# Exploring a minibinder, one step at a time

Our target was an aminoacyl tRNA synthase complex protein.

Target sequence: MRIIKAIRNAKRLEKENAELRKAIEEALQDLQDTECPLGVRALSASIRLERALEKDSEELQLNRIQKK

Starting binder: SAEERRERLAERAQALGADSSRLVDRLQRLAEEGDESPRRGREGRELLDLLEEDPEAFERRVMELAKERLREAWRRADANQ

Modelled complex:
Amino acid sequence: MRIIKAIRNAKRLEKENAELRKAIEEALQDLQDTECPLGVRALSASIRLERALEKDSEELQLNRIQKK
Amino acid sequence: SAEERRERLAERAQALGADSSRLVDRLQRLAEEGDESPRRGREGRELLDLLEEDPEAFERRVMELAKERLREAWRRADANQ
Repeated sequence: MRIIKAIRNAKRLEKENAELRKAIEEALQDLQDTECPLGVRALSASIRLERALEKDSEELQLNRIQKK
Repeated sequence: SAEERRERLAERAQALGADSSRLVDRLQRLAEEGDESPRRGREGRELLDLLEEDPEAFERRVMELAKERLREAWRRADANQ
């Protein structure tokens, strides 16, 4: 059992989870910004979320390089 | 022809009430990322085509993308341990 590896993974996941939550909060703020038209708000939120999801997926791909 | 297309795109963006220069530039940058991310490049090109052809459909499509991506980000944040 690799307790040290599990601790490292948990700390990394907590940081990644915080980044996802921040992206969600910022995207919701984009959508609620009534000074911009809906299409601009939706595009901005969509791009912000896609960037965050892609970064999260890249971490998964790096973990797959560690052969199992 | 490229200049005429940019003018049409700017008119379509202005019809949606958007800052036409900022919106079109952002979509063009997304389309140019095709070498680094074929998915993002294709998305950018498809969105530019849609904006030129049907601005209301463009608006619906970006709203759907935002909803789907928000749901997925929530799902991943919920699933993390």

Every structure and outcome you will meet here was computed, and none was measured in an experiment.

## Step 1: A77E, N80T

Let's begin on the binder's fourth helix, where Ala77 grazed target Asn17, Leu20, Arg21 and Ile24, and binder Asn80 rested against target Asn17. With these replacements, predicted affinity fell, and the starting design remained the running best. The variant could not be placed reliably, so its contacts were unknown, but a charged glutamate may have suited this partly hydrophobic patch poorly.

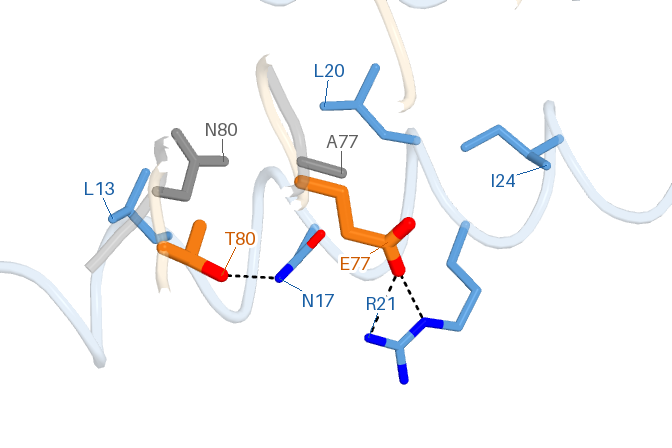
A77E and N80T near target Asn17, Leu20 and Arg21, with old side chains gray, new ones orange and target residues blue. In every panel, a dashed line is a polar contact in that particular model; the text follows the consensus of the predictions, so the two can differ.

## Step 2: L27S, L70I

On the binder's second helix, Leu27 touched target Leu43; on its fourth, Leu70 met target Ile24 and Leu49. This variant scored far below the running best. Serine gives up hydrophobic surface and isoleucine branches closer to the backbone, so either could have loosened the fit.

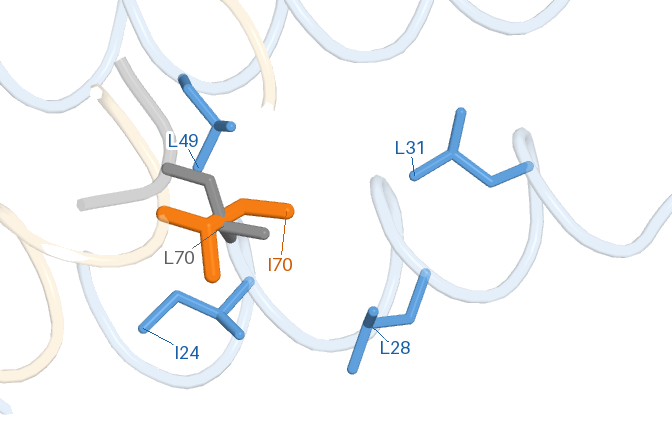
L70I beside target Ile24, Leu28, Leu31 and Leu49.

## Step 3: R40Q, L70G

Binder Arg40, on the third helix, lay against target Glu50 and formed a salt bridge with target Glu54. It became neutral, while binder Leu70 lost its side chain. The pair was inferior by the score. Glutamine cannot form a salt bridge, and glycine removes packing and destabilizes helices; both plausibly contributed.

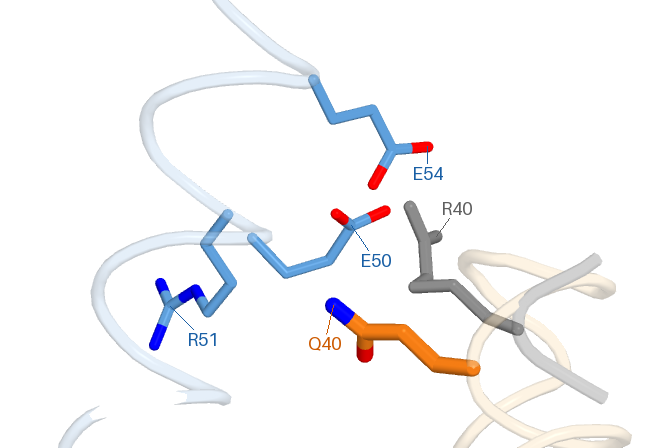
R40Q near target Glu50, Arg51 and Glu54.

## Step 4: R40F, A73P

Here the same salt-bridging arginine became aromatic, and proline replaced binder Ala73, which sat against target Ile24 and Leu53. Predicted affinity fell steeply. Besides the lost charge, a likely problem was that proline interrupts the backbone hydrogen bonding of a helix.

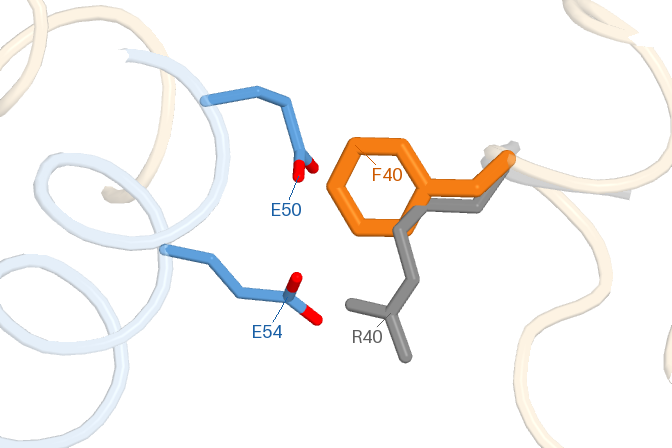
R40F, overlaid on the earlier design's pose, with target Glu50 and Glu54.

## Step 5: L16Y, A66V, L70K, R76Y

Binder Leu16 brushed target Pro37, binder Ala66 met target Ser46, and binder Leu70 faced its hydrophobic patch. Binder Arg76 hydrogen-bonded to the target's Ser57 and Leu53 backbone, and paired with its Asp56. The result was far inferior by the score. Placing lysine among hydrophobic residues and removing arginine's charge were both reasonable suspects.

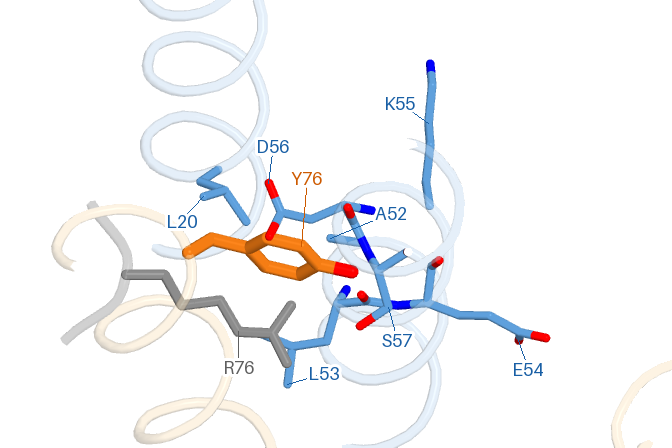
R76Y, superimposed on the earlier pose, near target Leu53, Asp56 and Ser57.

## Step 6: A18S, E59S, R69M, E72D

Now consider binder Arg69, which hydrogen-bonded to target Ser46 and stretched along target Leu49, Glu50 and Leu53. The binder's Glu59 and Glu72 touched target Gly39 and Leu53 respectively, while its loop residue Ala18 skimmed target Pro37 and Val40. Predicted affinity fell sharply. Methionine is long but cannot reproduce arginine's hydrogen bonds, which may explain part of the loss.

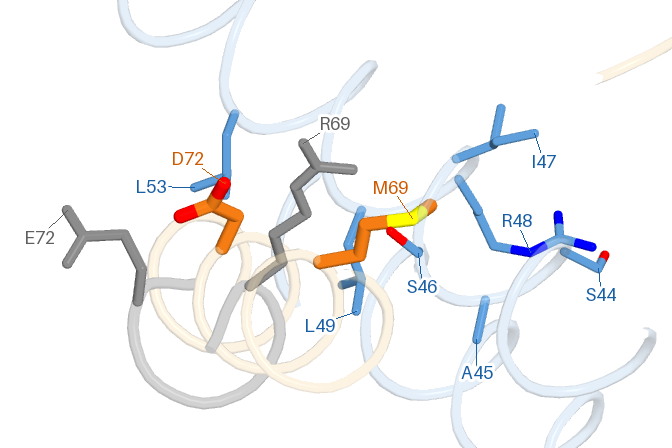
R69M and E72D, laid onto the earlier pose, near target Ser46, Leu49 and Leu53.

## Step 7: L16Y, L23K

Binder Leu16, on the first helix, only just reached target Pro37, whereas binder Leu23, on the second, leaned against target Leu43. Replacing both gave a design that scored far below the running best. Lysine's charge was probably unwelcome beside a leucine, although the bulky tyrosine could also have interfered.

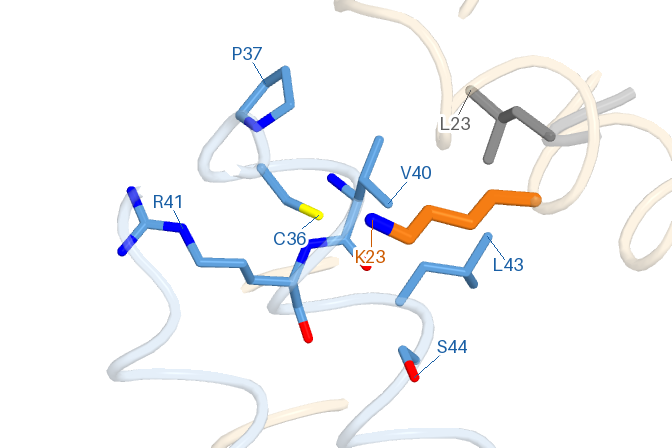
L23K, overlaid on the earlier pose, near target Val40, Arg41 and Leu43.

## Step 8: M63V, A73M

On the fourth helix, binder Met63 contacted target Leu38 and Ala42, and binder Ala73 contacted target Ile24 and Leu53. Predicted affinity fell a long way. Notice that both positions stayed nonpolar, which suggests that size and shape mattered: valine may have reached too little, or methionine too far.

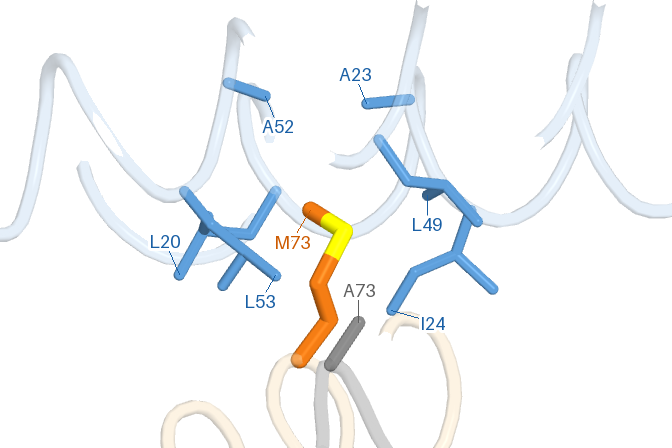
A73M among target Leu20, Ile24, Leu49 and Leu53.

## Step 9: L23A, S37D, E72R, N80H

The binder's Leu23, Glu72 and Asn80 touched target Leu43, Leu53 and Asn17 respectively, and its loop residue Ser37 grazed target Glu54. By the score, this combination was far inferior. Alanine may have sacrificed packing, and aspartate may have repelled the target's glutamate, but no dependable pose emerged to settle it.

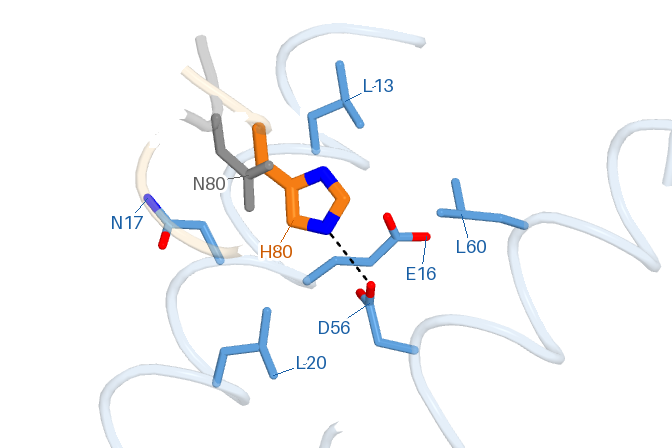
N80H near target Leu13, Glu16 and Asn17.

## Step 10: R45I, R69K, W74Q, A77I

Binder Arg45 had no steady target contact, binder Arg69 hydrogen-bonded to target Ser46, and binder Trp74 lay against target Ile24. Binder Ala77 scarcely reached the patch around target Leu20. Predicted affinity rose, and all four replacements entered the running best.

Binder Ile77 now nestled against target Asn17, Leu20 and Arg21. Binder Lys69 kept a hydrogen bond to target Ser46 and added a salt bridge to target Glu50, while binder Gln74 merely brushed target Ile24 and binder Ile45 still lacked a steady partner. Elsewhere, the binder's Arg26, Ser37 and Asn80 gained hydrogen bonds to target Ser44, Glu54 and Asn17 respectively, and its Arg76 lost the bridge to target Asp56. Fuller packing and the new charge pair probably helped, though neither was tested alone.

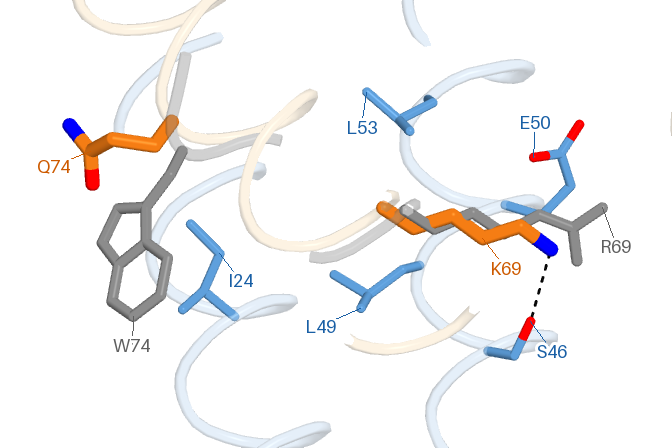
R69K and W74Q with target Ile24, Ser46 and Glu50.

## Step 11: R39F, V62G, E72M, Q81K

Binder Arg39 formed a salt bridge with target Glu50, and binder Val62 sat against target Ala42 and Leu43. Binder Glu72 met target Leu53, while the binder's terminal Gln81 skimmed target Asn17 and Arg21. The variant scored far below the running best. Losing a charge pair and a hydrophobic side chain together seemed the likeliest explanation.

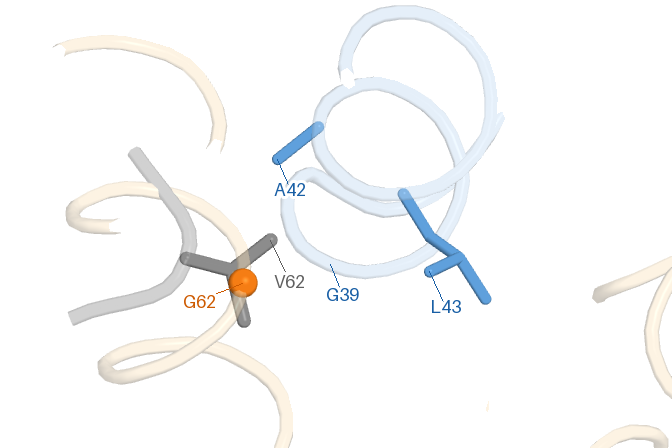
V62G opposite target Gly39, Ala42 and Leu43.

## Step 12: E43Q, L70V

At this point binder Glu43 hydrogen-bonded to target Ser46, and binder Leu70 reached target Ile24, Leu28 and Leu49. Predicted affinity fell heavily. Valine may have fitted that patch poorly, but the variant with glycine there had suffered less in step 3, so lost bulk alone was an incomplete explanation.

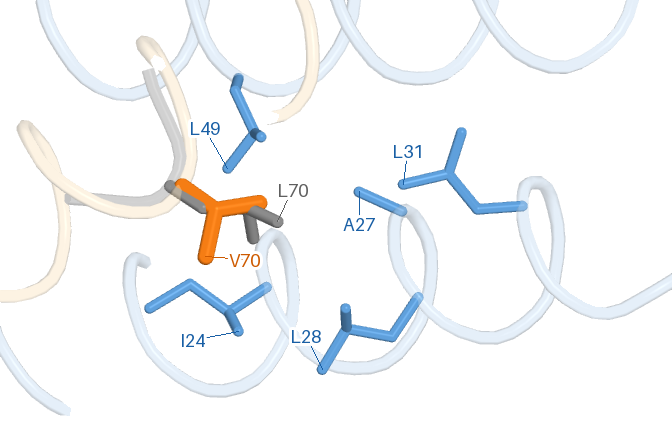
L70V facing target Ile24, Leu28 and Leu49.

## Step 13: E53Q, L65I

Binder Glu53, on the third helix, made no lasting target contact, and binder Leu65, on the fourth, lightly touched target Ser46. This pair scored above the running best and was carried forward. Binder Gln53 still had no steady partner, binder Ile65 kept the same light touch, and binder Ser37 lost its hydrogen bond to target Glu54. The contacts did not explain the gain.

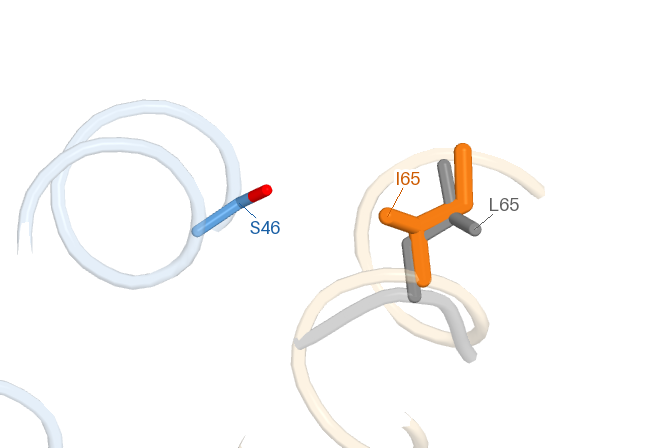
L65I beside target Ser46.

## Step 14: R26E, E59K, K69R, N80Q

Each of these binder residues made hydrogen bonds: Arg26 to target Ser44, Glu59 to the backbone of target Gly39, Lys69 to target Ser46, and Asn80 to target Glu16 and Asn17. The variant proved far inferior by the score. Arginine at binder position 69 had made good contacts in the starting design, so the charge reversals were more natural suspects, though nothing isolated them.

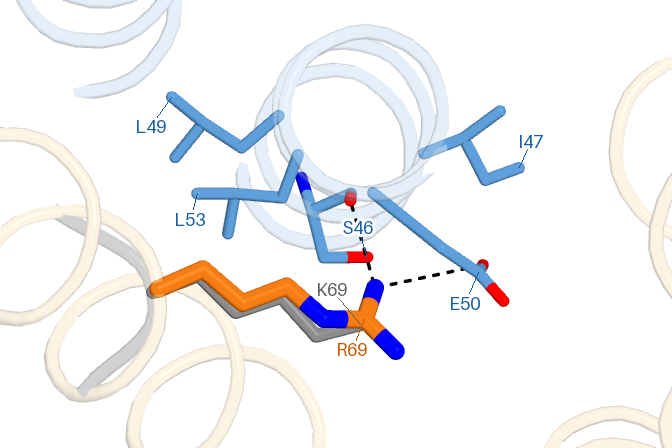
K69R near target Ser46, Leu49 and Glu50.

## Step 15: A18G, L27E

We returned to binder Ala18, which brushed target Pro37 and Val40, and binder Leu27, which rested on target Leu43. There was a large fall in predicted affinity. As in step 2, a polar side chain at binder position 27 probably made a poor partner for leucine, and glycine may also have loosened the loop.

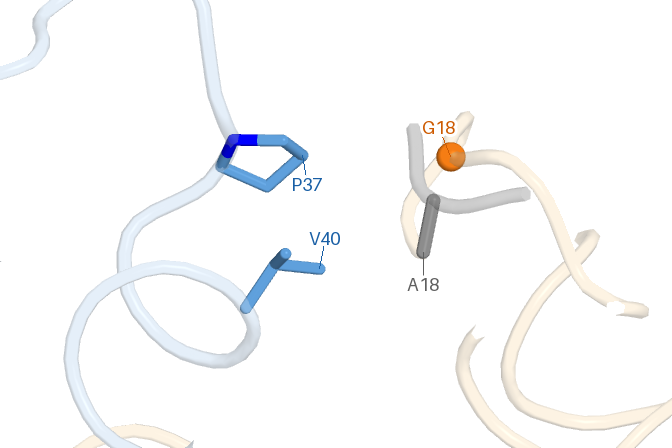
A18G, superimposed on the earlier pose, with target Pro37 and Val40.

## Step 16: R26E, R40L, K69A, R76A

The binder's Arg26 and Arg76 hydrogen-bonded to target Ser44 and Ser57 respectively, while its Arg40 and Lys69 formed salt bridges with target Glu54 and Glu50. Without these positive charges, the design scored far below the running best. Presumably it no longer complemented the target's acidic stretch.

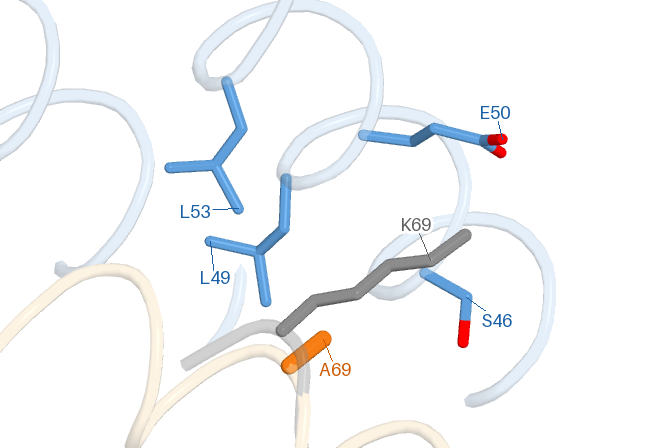
K69A opposite target Ser46, Leu49, Glu50 and Leu53.

## Step 17: S21D, R22E

Neither Ser21 nor Arg22, on the binder's second helix, contacted the target consistently. Making both acidic was superior by the score, and this became the running best. The new residues had no steady contacts either, but binder Ser37 regained its hydrogen bond to target Glu54, and binder Arg39 settled against target Glu50. The effect was probably indirect, perhaps because acidic residues can stabilize the beginning of a helix.

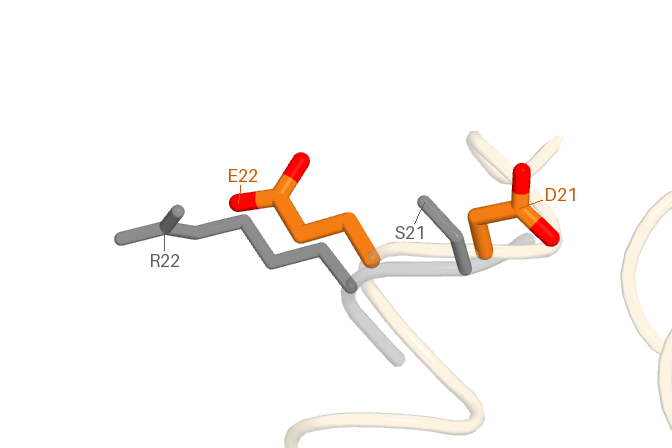
S21D and R22E, with no target residue close enough to be drawn.

## Step 18: L27I, E43L, L70T, A73D

Binder Leu27 touched target Leu43, and binder Glu43 now sat near the like charge of target Glu50. The binder's Leu70 and Ala73 both met target Ile24, with the leucine also reaching target Leu49. Predicted affinity fell sharply. Any relief of charge repulsion was probably outweighed by bringing threonine and aspartate to a hydrophobic surface.

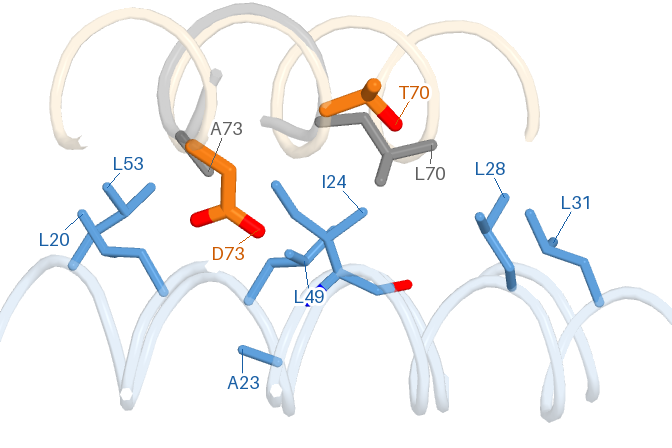
L70T and A73D, laid onto the earlier pose, near target Ile24, Leu49 and Leu53.

## Step 19: A18I, R40Q, R76L, I77E

Binder Ala18 skimmed target Pro37 and Val40, and binder Arg40 paired with target Glu54. Binder Arg76 by now bridged to target Glu16, while binder Ile77 covered target Asn17, Leu20 and Arg21. The variant was far inferior by the score. Neither salt bridge could survive these replacements, and glutamate at binder position 77 may again have mismatched its patch, as in step 1.

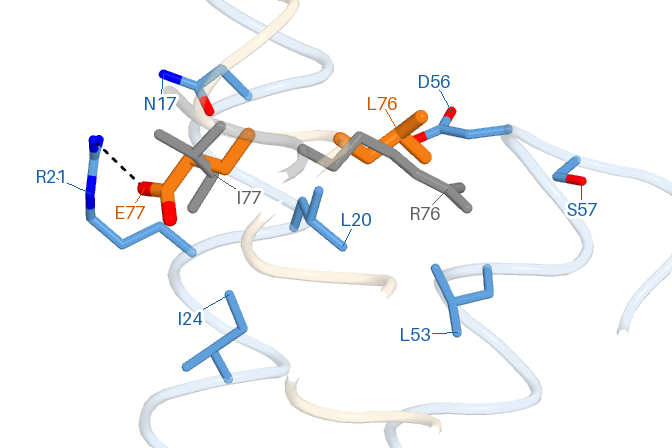
R76L and I77E near target Asn17, Leu20 and Arg21.

## The resulting design

The best design overall came from step 17. It carried S21D, R22E, R45I, E53Q, L65I, R69K, W74Q and A77I, scored far above the start, and had a confidently predicted interface.

Final binder: SAEERRERLAERAQALGADSDELVDRLQRLAEEGDESPRRGREGIELLDLLEQDPEAFERRVMEIAKEKLREAQRRIDANQ

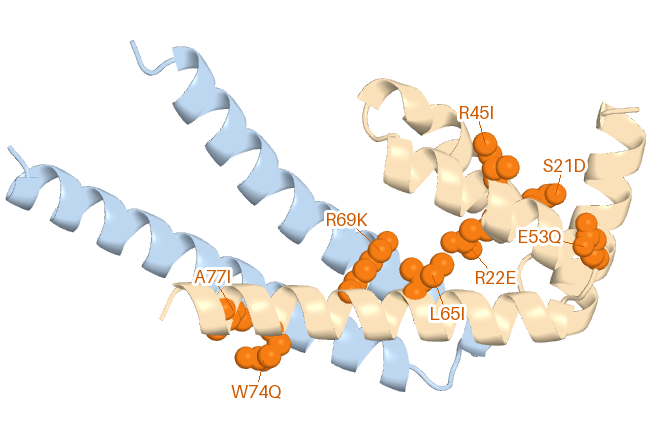
The whole final complex, with the target pale blue, the binder pale orange and side chains that differ from the start as orange spheres.

## What this target wants

So what should you take away? Replacements always came in groups, and none of the lower-scoring variants had a trustworthy pose, so these lessons are inferences.

First, the predictions favored a well-fitted hydrophobic strip along the binder's fourth helix: Val62 and Met63 around target Ala42, leucine at 70 against target Ile24 and Leu49, small alanines at 66 and 73, and isoleucine at 77 against target Leu20. They also favored keeping the binder's leucines at 23 and 27, the latter still touching target Leu43 in the final design.

Second, they favored positive side chains opposite the target's glutamates: binder Arg39 and Lys69 for target Glu50, binder Arg40 for target Glu54, and binder Arg76 for target Glu16. Hydrogen bonds from the binder's Arg26, Ser37, Glu59 and Asn80 rounded out the interface, and positions with little or no contact were worth varying too.

Finally, the predictions argued against charged or polar residues on the hydrophobic patches, glycine or proline in the fourth helix, and removing the salt bridges. Even nonpolar swaps at binder positions 63, 70 and 73 appeared only in variants with lower predicted affinity, so match the shape as well as the chemistry.